The target is a pentapeptide repeat-containing protein from Oscillatoriales, possibly a single domain of it: MANQKSLDKLQKLIQGTKNQAINDADETTNQKLTNNFAGVNLEYADLSLSDLDDINLSDAILRSAYLLCANLKRTNFSNSDLSHANLSGAIMWFANFSKVNFQGADLRGASFRGANLQGANLEGANLWRSEITNSKLIETNLTNANLTRANLRNSNLTNANFSYAELNDANLNEANLKGTNFSHANLTDVSL

The starting binder is a 123-residue nanobody (VHH): QVQLQESGGGLVQAGGSLRLSCAASGQTSSINIMGWFRQAPGKEREFVALIKLSGGNTYYADSVQGRFTISRDNAETTVYLQMNSLKPEDTAVYYCAALNIRLGPYFEDFQYWGQGTQVTVSS

The site spans neighboring loops of the target: Y44 to D46 and S48 to D51; Y66, L68 and C69; N86, S88, G89 and I91; D106, R108 and G109; and W128. It mixes hydrophobic patches with small polar residues and charges of both signs. Residues are numbered sequentially along each chain, not by an antibody scheme, and every swap is in the binder.

All structures and outcomes here are computational predictions, and none is a measurement. Each mutant is built on and compared with the working design, the best so far. At first this is the starting nanobody, which the model cannot place reliably on the target.

Computed for I51F: about the same binding. This CDR2 swap trades a branched side chain for an aromatic ring, but the placement remains uncertain, and I51 stays.

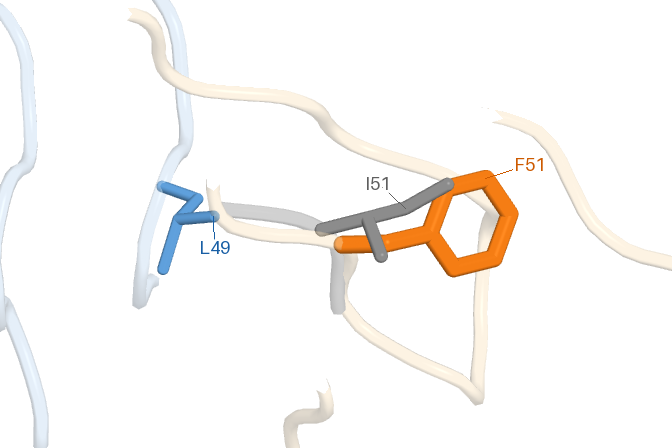
I51F near target L49, with the old side chain in gray, the new one in orange and target residues in blue, as in all the close-ups. The close-ups each come from a single predicted structure, whose polar contacts are dashed; some don't hold up in repeat predictions, and the text doesn't count them.

The binder bearing K52F is predicted to underperform the working design. CDR2 loses a positive charge and a hydrogen-bond donor, though with neither version securely docked, no particular contact can be blamed. The swap is dropped.

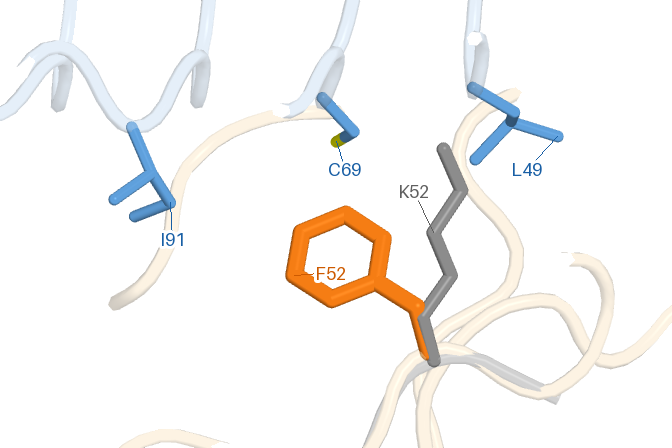
K52F in overlaid models, with target L49, C69 and I91.

After L50F, the predicted affinity is lower. The residue at the start of CDR2 stays hydrophobic while becoming larger and stiffer. There is no dependable pose to explain the loss, and L50 is kept.

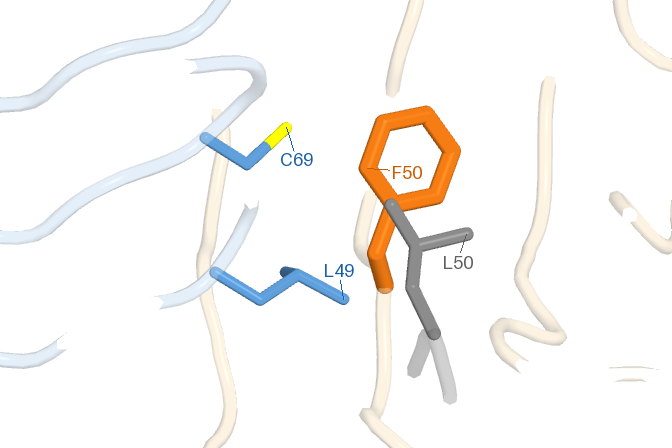
L50F with target L49 and C69.

Modeling suggests that the binder loses affinity with K52R. Arginine preserves the charge, so charge alone seems insufficient at this CDR2 position, a tentative reading while the docking is unresolved. Lysine stays.

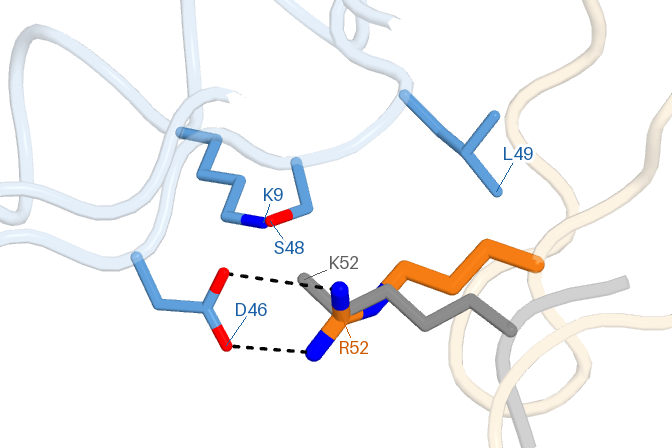
K52R with target K9, D46, S48 and L49.

Computed for K52Q: weaker binding. Glutamine can still donate hydrogen bonds but is shorter and neutral. Again there are no trustworthy contacts to compare, and the swap is set aside.

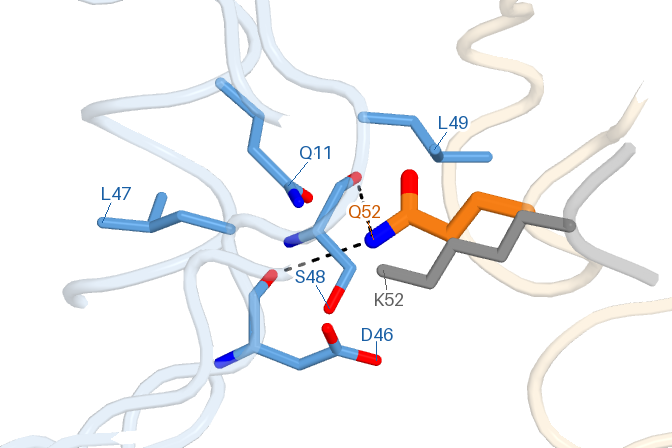
K52Q with target Q11, D46, L47, S48 and L49.

The binder bearing D109W is expected to fall short of the working design. A small acid in CDR3 becomes a bulky aromatic, without settling the nanobody on the target. The cause of the loss is unclear, and the binder keeps D109.

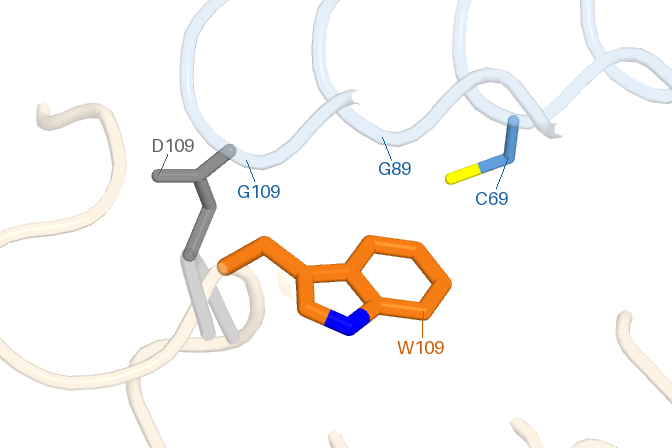
D109W in overlaid models, with target C69, G89 and G109.

After L99I, the modeled affinity is essentially the same. This CDR3 swap only moves a branch in a hydrophobic side chain, and the pose is still in doubt. It is not carried forward.

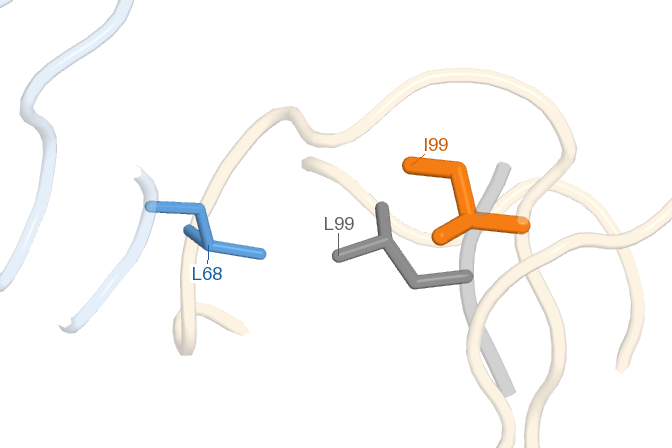
L99I with target L68.

Modeling suggests a large gain in affinity with G55D+I101V+Q111P, and the nanobody now takes up a well-defined pose. In CDR3, V101 rests against target Y66, a natural pairing of a small hydrophobic group with an aromatic ring. Neither D55 in CDR2 nor P111 in CDR3 makes a lasting contact with the target. Both replace more flexible residues and might help shape their loops, but the gain cannot be assigned to any one of the three. This mutant becomes the working design.

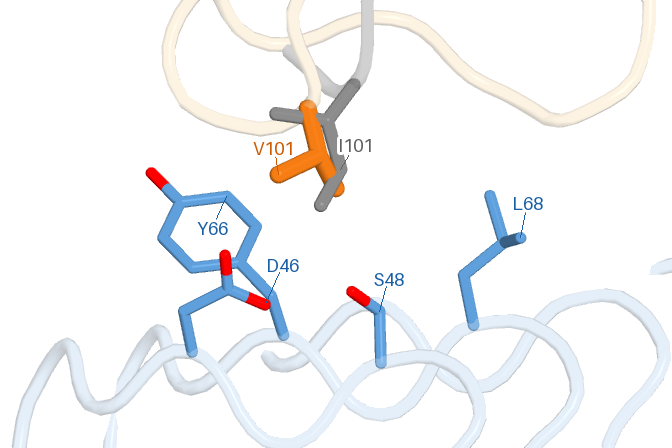
I101V with target D46, S48, Y66 and L68.

Computed for F107W: much weaker binding. In the working design, F107 of CDR3 lies against target C69 and S88, and with tryptophan the pose is no longer reliable. The larger double ring probably does not fit a spot that suits a phenyl group. F107 stays.

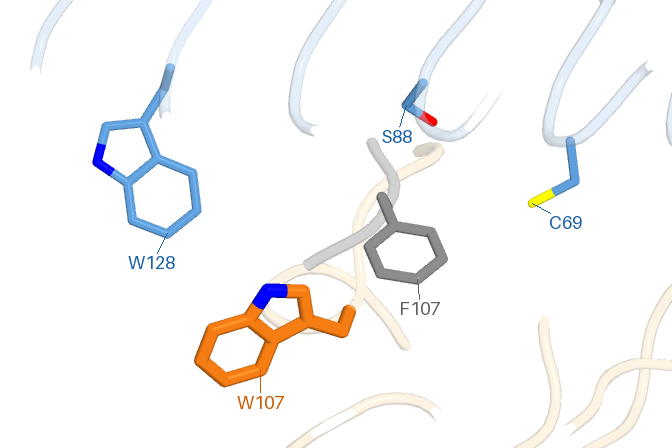
F107W in overlaid models, with target C69, S88 and W128.

The binder bearing N57P+T58I+Y59F is predicted to fare far worse than the working design. In CDR2, N57 hydrogen-bonds to the backbone of target L49, and Y59 to that of target G89. P57 still leans on L49, and F59 still covers target L49, C69 and I91, but both bonds are gone. I58 loses the glancing contact that T58 makes with L49, and the binder's K52 loses its hydrogen bond to target S48. Hydrophobic packing apparently cannot hold this stretch without its polar anchors, although the swaps are not tested separately. All are dropped.

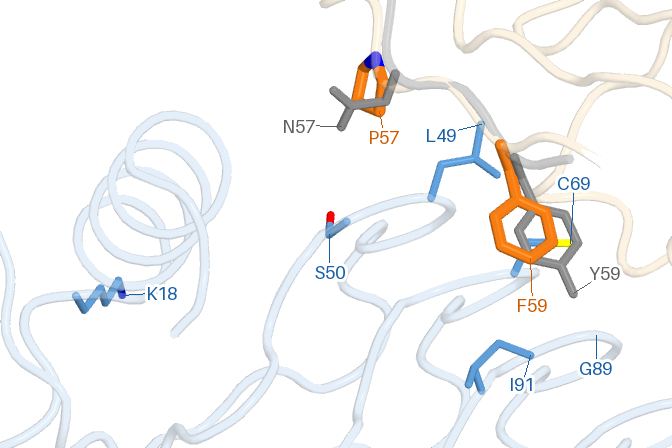
Y59F and N57P with target K18, L49, S50, C69, G89 and I91.

After I33F, the predicted affinity is far lower. I33 of CDR1 sits against target L49, and phenylalanine leaves the binder without a secure pose. CDR2 also gathers around that leucine, so a ring may crowd the space. Isoleucine is retained.

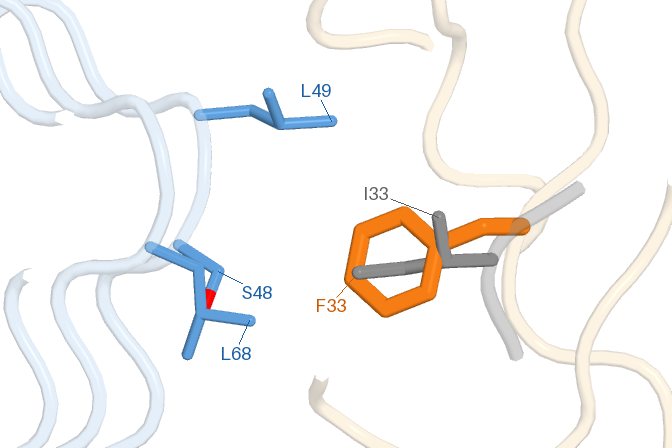
I33F with target S48, L49 and L68.

Modeling suggests that K52Q, now made in the docked working design, costs a great deal of affinity. K52 forms a salt bridge with target D46 and a hydrogen bond to target S48. Neutral glutamine cannot form the salt bridge, and the pose becomes uncertain. Since arginine also scores as a loss in the starting design, lysine's shape probably matters along with its charge. K52 remains.

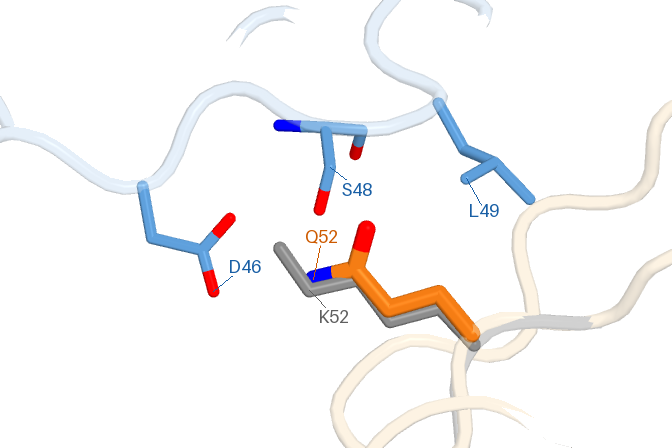
K52Q in overlaid models, with target D46, S48 and L49.

Computed for P105G: tighter binding. P105 in CDR3 only grazes target N86, whereas G105 hydrogen-bonds to it through the backbone. Glycine has the amide hydrogen that proline lacks and allows more backbone angles, either of which could help the loop meet N86. The binder's N57 also gains a hydrogen bond to target S6. The swap joins the working design.

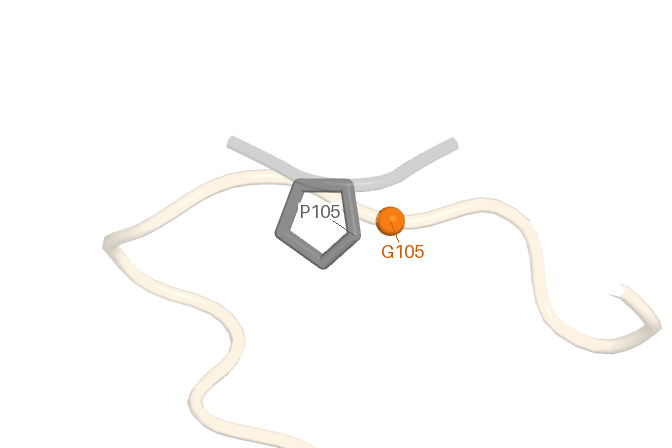
P105G, with no target residue near enough to be drawn.

The binder bearing K52Y is expected to trail the working design by a wide margin. Here K52 pairs with target D46, hydrogen-bonds to the side chain and backbone of target S48, and lies along target L49, though it also sits near the like charge of target K9. Tyrosine removes that possible repulsion, yet no reliable pose survives. The slim, charged lysine seems to be worth much more than the repulsion costs, and it stays.

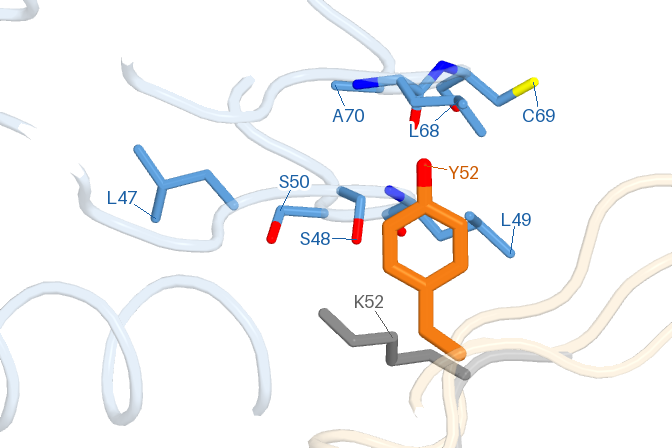
K52Y in overlaid models, with target L47 to S50 and L68 to A70.

After E108W, the computed affinity is roughly unchanged. The binder's E108, in CDR3, just brushes target R129, while tryptophan spreads over target R108, G109 and W128, and the binder's F107 gains a backbone hydrogen bond to target S88. However, the binder's Y106 loses its packing against S88 and W128, and its N57 loses the bond to target S6. The new ring appears to exchange contacts with its neighbor for no net benefit, so E108 is kept.

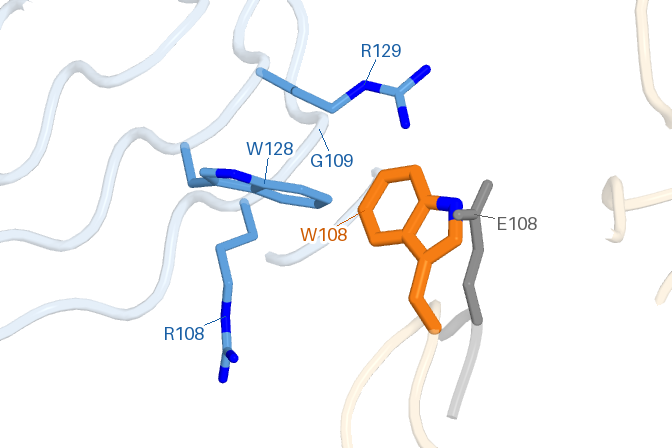
E108W with target R108, G109, W128 and R129.

Modeling suggests a steep loss of affinity with Y106D. The binder's Y106, in CDR3, packs against target S88, R108 and W128, and with aspartate the placement turns unreliable. An acid might seem a good partner for R108, but this patch probably needs the broad face of a ring. Tyrosine stays.

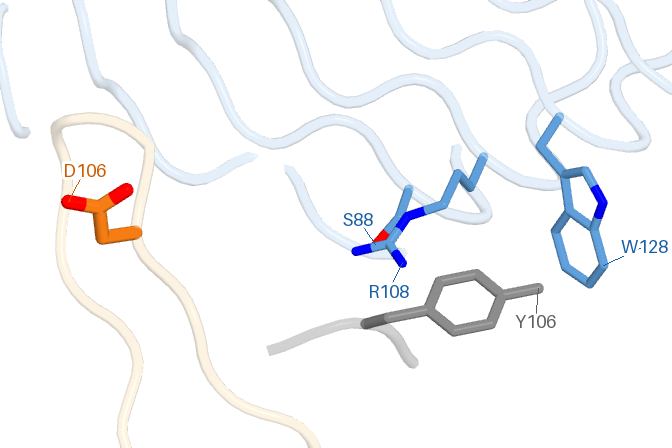
Y106D in overlaid models, with target S88, R108 and W128.

Computed for Y59H+R102A+Y106W: weaker binding. In CDR2, H59 keeps contact with target L49 and C69 but loses target I91 and the hydrogen bond to the backbone of target G89. In CDR3, A102 still touches target Y66 but gives up arginine's hydrogen bond to the backbone of target Y44. W106 keeps tyrosine's partners and adds target G89 and G109. The bonds from binder N57 to target S6 and from binder G105 to target N86 also disappear. The lost hydrogen bonds plausibly outweigh the wider packing, though no swap can be judged alone. None is kept.

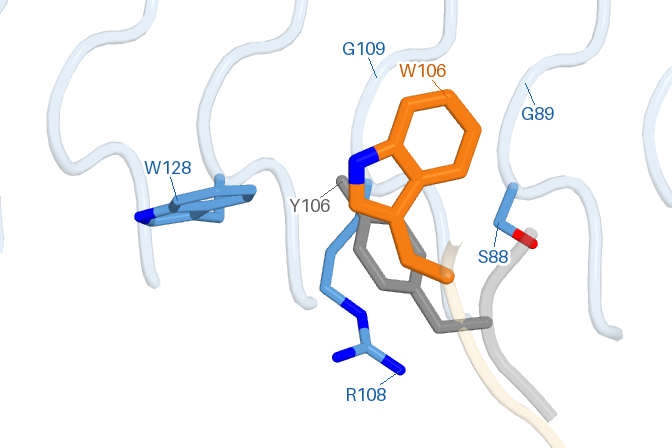
Y106W with target S88, G89, R108, G109 and W128.

The binder bearing L99K is predicted to outperform the working design by a wide margin. Leucine and lysine alike make only marginal contact with target L68 from this CDR3 position, so direct contacts do not explain the gain. Further along the loop, F107 acquires a backbone hydrogen bond to target S88, which hints that CDR3 sits differently. That bond also appears with E108W without a net gain, so it is unlikely to be the whole reason. L99K is adopted.

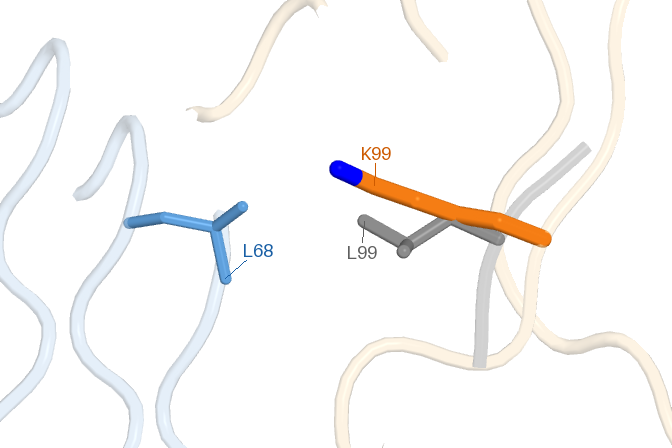
L99K with target L68.

The best design overall is G55D+L99K+I101V+P105G+Q111P, which has a confidently modeled interface and is predicted to bind far better than the start: QVQLQESGGGLVQAGGSLRLSCAASGQTSSINIMGWFRQAPGKEREFVALIKLSDGNTYYADSVQGRFTISRDNAETTVYLQMNSLKPEDTAVYYCAAKNVRLGGYFEDFPYWGQGTQVTVSS

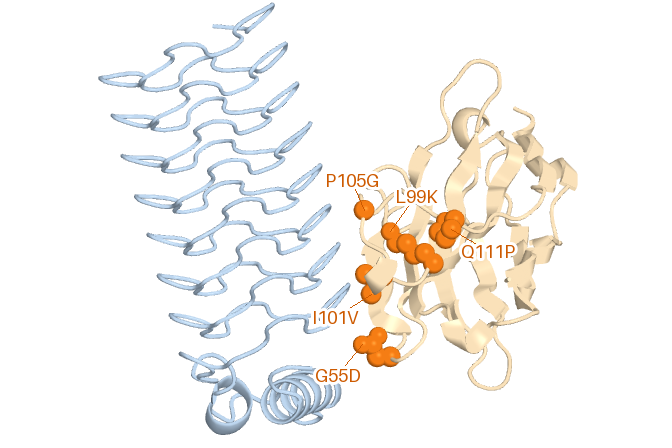
The final complex, with the target in pale blue, the binder in pale orange and the side chains that differ from the start as orange spheres.

The predictions favor a binder that surrounds target L49 with I33, K52, N57 and Y59 while making hydrogen bonds to the nearby target backbone. Position 52 wants lysine, which reaches target D46 and S48 and is preferred to phenylalanine, tyrosine, glutamine and even arginine. Position 33 suits a compact aliphatic side chain. N57 and Y59 offer polar groups to the backbone at target L49 and G89, although their value is inferred from combined swaps.

In CDR3, the favored arrangement has a small hydrophobic V101 on target Y66 and L68, R102 reaching the backbone of target Y44, and glycine at 105 bonding to target N86. It places an aromatic ring at 106 against target S88, R108 and W128, and phenylalanine at 107 against target C69, S88 and G89. Lysine at 99 is strongly favored for reasons that remain unclear, and D55 and P111 are supported only as a group with V101.

The models argue against enlarging the side chains at binder positions 33 and 107, putting an acid at 106, or giving up hydrogen bonds to the target's backbone. Extra aromatic surface brings no predicted gain in any mutant here, so this target seems to reward a close fit and well-placed polar groups more than bulk.